Designing a minibinder for a poppy cyclin-like protein

The target is a cyclin-like domain-containing protein from Papaver somniferum.

Target sequence: MQTEIDEAIRMGLVGCLLQFHIKLKLTTEVIFLAVHILDQYLSVNLVAGKEFPLVGLTALVLAGKYEEDSGIPVGDYVNVAEGVYSKKQILDMEKLILRKLGWTLAIPTTYHFLVRFIKAAEADKEMENTIIYFAKSGLMQ

Starting binder: MSMLEEFKENQEKMFPMILRTIKEFKDEGIITEEEYEELVAKAINTNKKMIKGGEFIYNVMDELKQ

Predicted starting complex, target first:
């Protein structure tokens, strides 16, 4: 029942994260992992609507740290959200998410399969972008 | 321009590309006419839901900017 309203809100949050990951020039692997972290956290925690953007943004930060060695500074994530959340708020939420989930081995993502498919098909840039966009649309499910 | 307006503009640019790709899959025989109609309907519904949910998310962030 409440999941149908939560579905649209979740879709909106995923859309927001897709926008942020593009602006931050994060890899597609990062967004798939971020949505996985988000879904795992929501599966074991009730999150108020006011906290959805913070939880989502923080999942993106965690995914970025996990997938990219050089890491985008937390300040860049603060800036992409126009300063709505402070560094402290993000870092505190990181600790909460990690505590609730633990650093599990939830790494396999649809993106790893997709990269192999694109390479094997020798897709040009337009086809690659379209294939990736379809995969990102699948995150809405 | 606000984050919400930018979000909506990006979706307006990308949605036609999704429909074009679905049509290309049909024209190449990768999917059937029936699958094409289902995917188009699903793409339309997903786009509407994502925009509606995005309005909620960005309005939450706007309210917190106080």
């Amino acid at each position: 029942m409440q999941t149908e309203i939560d579905e649209a809100i979740r879709m909106g949050l995923v859309g927001c994260l897709l926008q942020f990951h593009i602006k931050l020039k994060l890899t597609t692997e990062v967004i798939f992992l971020a949505v996985h972290i988000l879904d795992q956290y929501l599966s074991v925690n009730l999150v108020a609507g006011k906290e959805f953007p913070l939880v989502g943004l923080t999942a993106l930060v965690l995914a970025g740290k996990y997938e990219e060695d050089s890491g985008i500074p937390v300040g860049d994530y603060v800036n992409v959200a126009e300063g709505v959340y402070s560094k402290k708020q993000i870092l505190d939420m990181e600790k909460l998410i990690l505590r609730k989930l633990g650093w599990t081995l939830a790494i396999p993502t649809t993106y790893h399969f997709l990269v192999r498919f694109i390479k094997a098909a020798e897709a040009d840039k337009e086809m690659e972008n379209t294939i990736i966009y379809f995969a990102k649309s699948g995150l809405m499910q | 321009m606000s984050m919400l307006e930018e979000f909506k503009e990006n979706q307006e640019k990308m949605f036609p590309m999704i429909l074009r790709t679905i049509k290309e899959f049909k024209d190449e025989g990768i999917i059937t006419e029936e699958e094409y109609e289902e995917l188009v309907a699903k793409a339309i519904n997903t786009n509407k839901k994502m925009i509606k949910g995005g309005e909620f998310i960005y309005n939450v962030m706007d309210e917190l900017k106080q």

All structures and effects described here are model predictions, untested by experiment.

Problem: What do the binder mutations p.Phe25Leu and p.Leu39Tyr do to the starting design?

Solution: Predicted affinity is far lower, and no reliable pose emerges. Neither original residue steadily touches the target, so lost contacts cannot explain this. The starting design remains the parent, the design to beat.

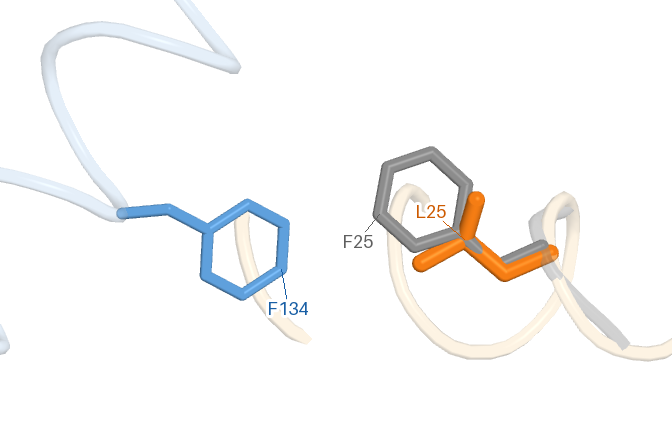
Binder p.Phe25Leu, overlaid on the parent's pose near target Phe134, with the old side chain gray, the new orange and target residues blue. In every panel, a dashed line is a polar contact in that particular model; a bond that most other predictions lack is treated as absent in the text.

Problem: How do p.Asn10Asp and p.Glu28Lys, both in the binder's first helix, fare?

Solution: Predicted binding is improved, and both carry forward. Asn10 only grazes target Gln19, whereas Asp10 hydrogen-bonds to it, plausibly because carboxylate is a good acceptor. Position 28 makes no lasting contact either way.

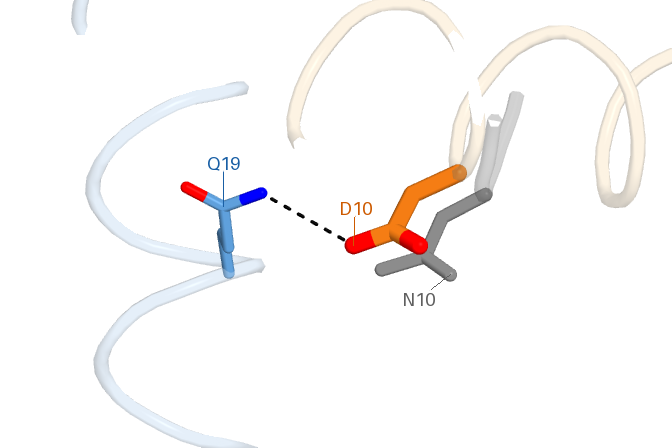
Binder p.Asn10Asp beside target Gln19.

Problem: What follows from combining p.Phe25Leu, p.Lys26Leu, p.Lys49Leu and p.Leu64Ala?

Solution: Predicted affinity increases, giving a new parent. In the second helix, Leu49 gives up a salt bridge to target Glu7 but still lies against Glu7, Ala8 and Met11, a largely nonpolar patch that may suit leucine. Positions 25 and 64 lose packing and 26 stays clear, so the gain has no obvious source. Leu25 is tolerated here, casting suspicion on Tyr39 in the first step.

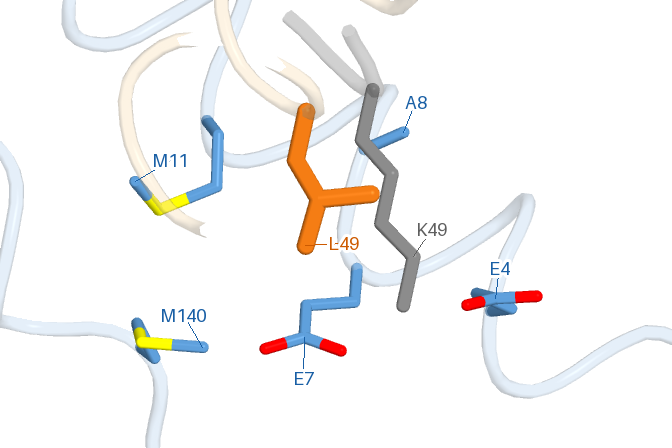
Binder p.Lys49Leu with target Glu7, Ala8 and Met11.

Problem: Where do p.Phe7Thr and p.Ile18Tyr leave the design?

Solution: It is a poorer predicted binder, so the parent stays. Phe7 covers target Gly15, whose missing side chain leaves room for a ring; Thr7 meets target Gln19 instead, and binder Tyr58 loses its hydrogen bond there. Tyr18 adds target Ile131 to its neighbors Thr130 and Phe134, without rescuing the pair.

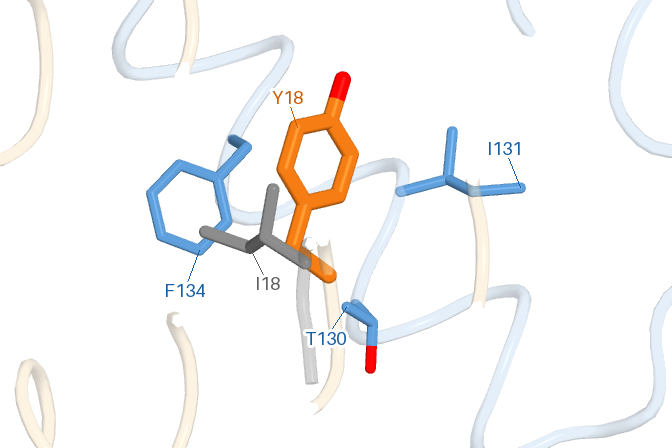
Binder p.Ile18Tyr with target Thr130, Ile131 and Phe134.

Problem: What happens with p.Met3Lys, p.Ile30Val, p.Gly54Leu and p.Met61Val?

Solution: Predicted binding is sharply reduced, leaving no dependable pose. In the parent, Met3 meets target Glu82, Ile30 meets Phe117, and Met61 reaches Pro53, Ala81 and Val84. Valine may be too short at 61, or leucine may crowd target Gly12 beside position 54.

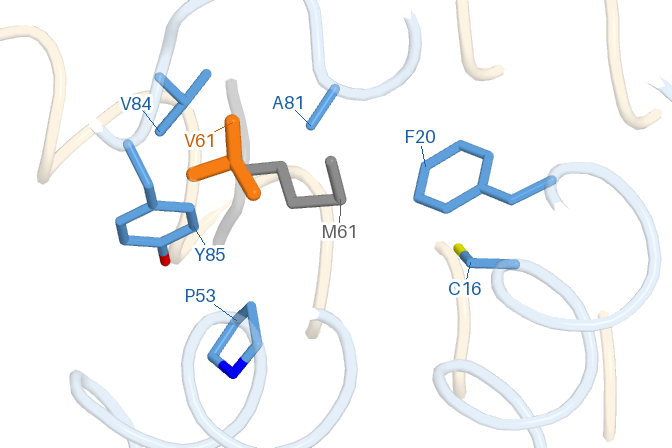
Binder p.Met61Val near target Pro53, Ala81 and Val84.

Problem: How does the parent respond to p.Phe7Tyr, p.Ile18Thr, p.Leu49Ala and p.Val60Leu?

Solution: Predicted affinity decreases greatly. Tyr7 adds target Gln19 and Leu60 retains target Lys50 and Pro53. However, Thr18 loses target Thr130, and Ala49 keeps only Met11. The smaller side chains may leave too little nonpolar surface buried.

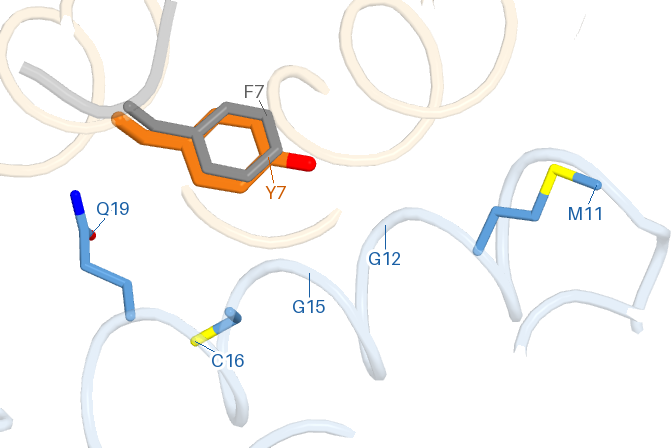
Binder p.Phe7Tyr near target Gly15 and Gln19.

Problem: What is the effect of p.Gly53Trp with p.Ala64Ile?

Solution: They are predicted to destabilize the complex severely, and the binder cannot be placed reliably. Gly53 skims target Ala8, Ile9 and Gly12, probably leaving no room for tryptophan. Ala64 only brushes target Val84 and Tyr85.

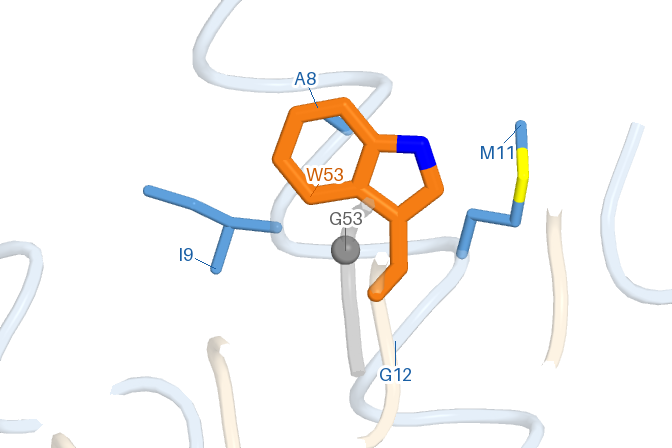
Binder p.Gly53Trp against target Ala8, Ile9 and Gly12.

Problem: What about p.Phe7His, p.Glu24Ile, p.Leu25Tyr and p.Gly54Asp?

Solution: This is a much poorer predicted binder, with an uncertain pose. Glu24 has no stable target contact and Leu25 scarcely any. Histidine makes the cover over target Gly15 more polar, while Asp54 could force a charge against target Gly12. Both replacements of Gly54 accompany large losses, though neither comes alone.

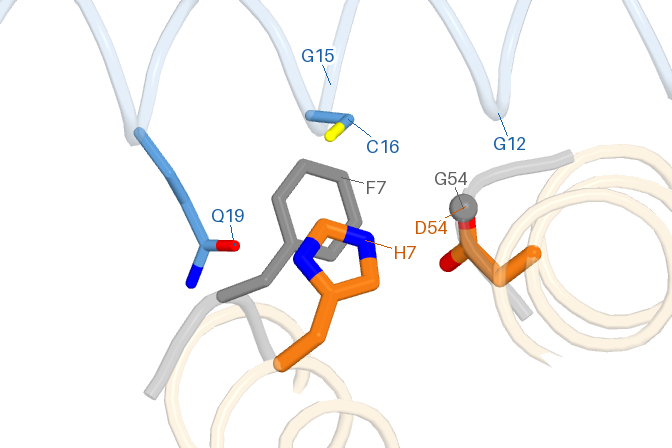
Binder p.Phe7His and p.Gly54Asp near target Gly12 and Gly15.

Problem: How do p.Phe7Tyr, p.Ile18Leu, p.Phe56Tyr and p.Ile57Leu compare with the parent?

Solution: Predicted affinity is lower. Tyr7 adds target Cys16, while Leu18 and Tyr56 keep their partners. Leu57 retains target Gly12, Leu13 and Pro53 but loses Cys16 and Phe52, suggesting that isoleucine's branching fits this hydrophobic site better.

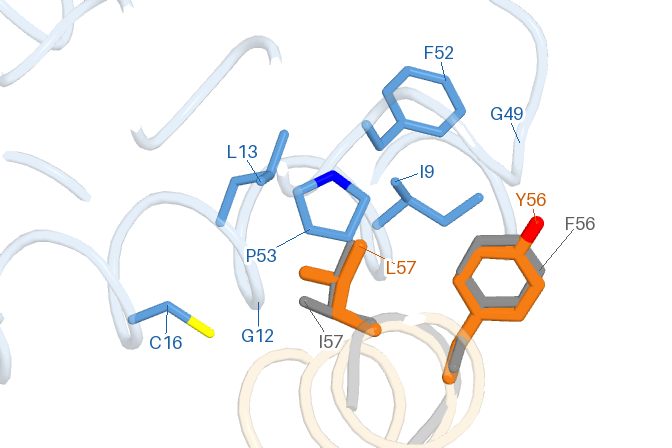
Binder p.Ile57Leu and p.Phe56Tyr with target Ile9, Leu13, Cys16 and Phe52.

Problem: What comes of p.Ile30Phe and p.Ala43Val?

Solution: Predicted binding is essentially unchanged, and the parent is kept. Loop residue 30 trades target Phe117 for Ala121, and Val43 rests on target Phe134, which alanine hardly reaches. The extra bulk brings no evident net benefit.

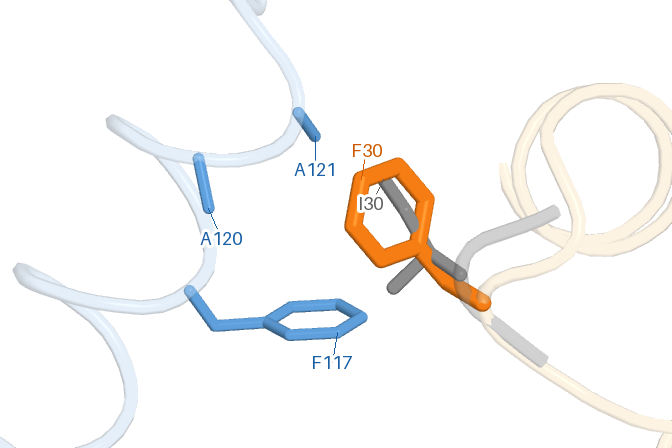
Binder p.Ile30Phe near target Phe117 and Ala121.

Problem: And if p.Ile30Phe comes with p.Met61Pro?

Solution: Predicted affinity is far lower, with no credible pose. Since Phe30 is tolerated in the previous step, Pro61 is the likelier cause. Proline disrupts helical hydrogen bonding and lacks methionine's reach toward target Pro53, Ala81 and Val84.

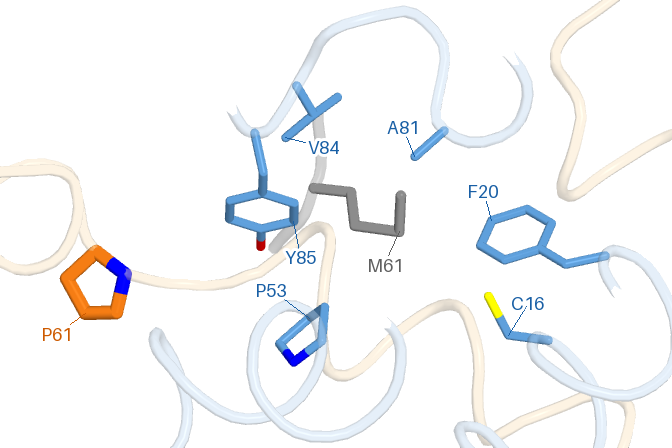
Binder p.Met61Pro, overlaid on the parent's pose near target Pro53, Ala81 and Val84.

Problem: What do p.Asp10Gly, p.Asn45Asp, p.Leu49Ala and p.Met50Gln produce?

Solution: Predicted binding is reduced. Gly10 cannot keep the hydrogen bond to target Gln19, Ala49 loses target Glu7, and Asp45 stays off the interface. Gln50 exchanges packing on target Gly15 for a hydrogen bond to Tyr133, apparently not enough to compensate.

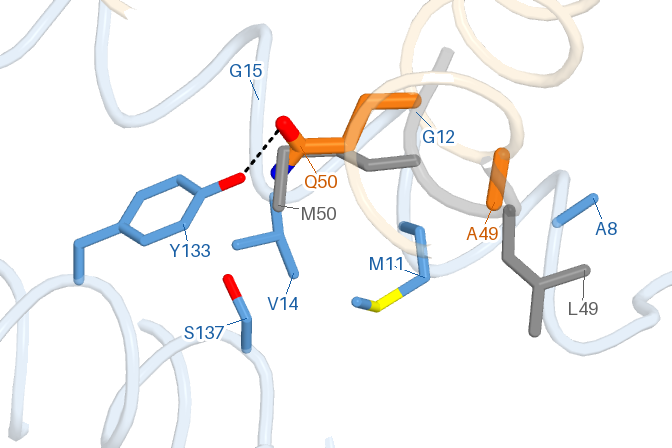
Binder p.Met50Gln and p.Leu49Ala with target Ala8, Met11, Gly15 and Tyr133.

Problem: How does the pair p.Asp10Ser and p.Tyr58Leu perform?

Solution: Predicted affinity decreases. Ser10 still touches target Gln19 and Leu58 still touches target Cys16, but both hydrogen bonds to Gln19 disappear. Its amide seems to need polar partners that can reach it.

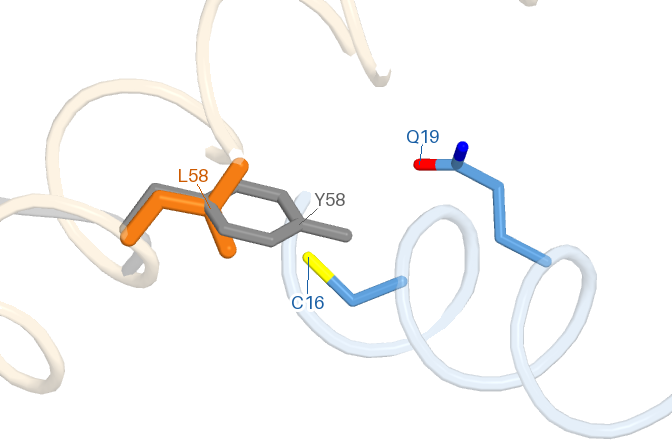
Binder p.Tyr58Leu with target Cys16 and Gln19.

Problem: What changes with p.Ile18Glu and p.Asn59Gly?

Solution: The variant is a better predicted binder and becomes the parent. Ile18 lies on target Thr130 and Phe134; Glu18 instead lies along Tyr133 and hydrogen-bonds to it, a natural pairing of carboxylate and hydroxyl. Position 59 makes no steady contact, so Glu18 is the likelier contributor.

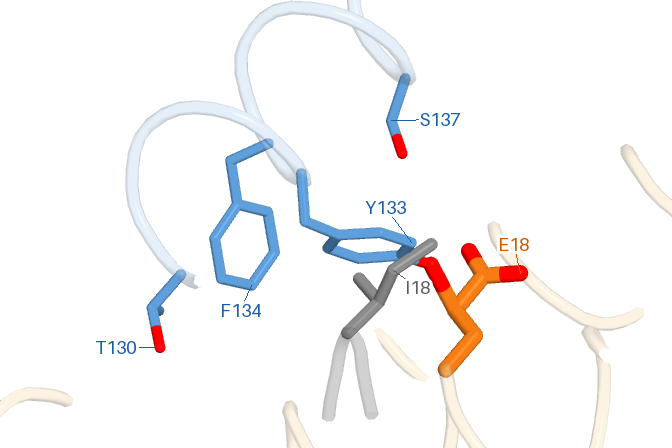
Binder p.Ile18Glu with target Thr130, Tyr133 and Phe134.

Problem: What results from p.Glu18Ala with p.Phe56Tyr?

Solution: They are predicted to destabilize the complex and are dropped. Ala18 touches target Phe134 but forfeits the Tyr133 bond, and binder Lys28 loses a salt bridge to target Glu126. Tyr56 keeps target Ile9 but loses Gly49. Either mutation could be responsible.

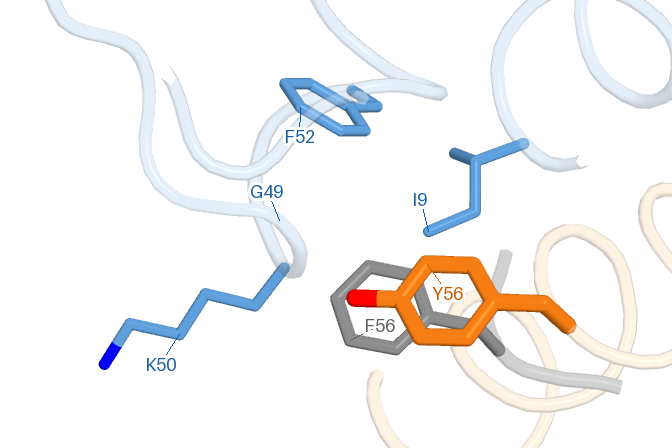
Binder p.Phe56Tyr near target Ile9 and Gly49.

Problem: How do p.Thr46Asn and p.Ala64Ile affect the parent?

Solution: Predicted affinity is about the same, so neither is kept. Asn46 holds target Met11 but loses Met140, while Ile64 settles against target Val84 and Tyr85; these effects may cancel. Tolerance of Ile64 points to Trp53 as the earlier trouble.

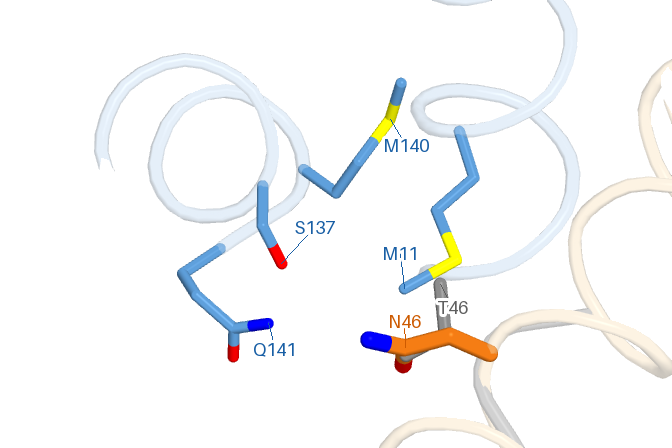
Binder p.Thr46Asn near target Met11 and Met140.

The best design comes from the fourteenth step and has far higher predicted affinity than the start. It carries p.Asn10Asp, p.Ile18Glu, p.Phe25Leu, p.Lys26Leu, p.Glu28Lys, p.Lys49Leu, p.Asn59Gly and p.Leu64Ala.

Final binder: MSMLEEFKEDQEKMFPMELRTIKELLDKGIITEEEYEELVAKAINTNKLMIKGGEFIYGVMDEAKQ

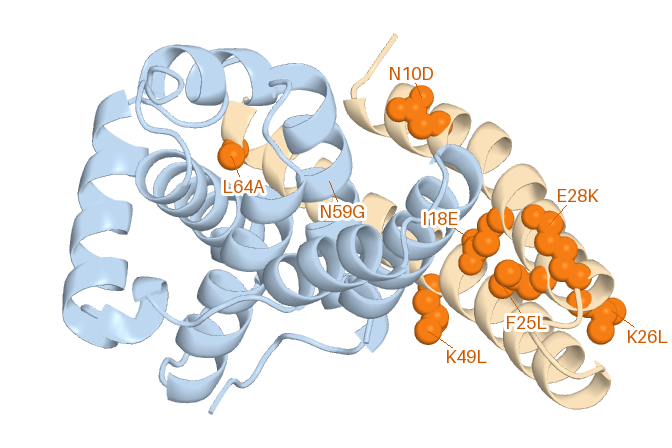
The final complex, with the target pale blue, the binder pale orange and mutated side chains as orange spheres.

The predictions favor a hydrophobic second helix on the binder: Leu49 and Met50 on target Met11, Phe56 on Ile9, Ile57 on Leu13 and Cys16, and Met61 on Pro53, Val84 and Tyr85. In the first helix, they favor Phe7 over target Gly15.

Around this core they favor polar partners: binder Asp10 and Tyr58 for target Gln19, and binder Glu18 for target Tyr133. Binder Glu6, Lys28 and Lys65 form modelled salt bridges with target Lys23, Glu126 and Glu82, respectively.

They argue against bulk or charge in place of binder Gly53 and Gly54, alanine at 49, valine or proline at 61, and removing the hydrogen bonds. Because every step combines mutations, these individual preferences remain inferences.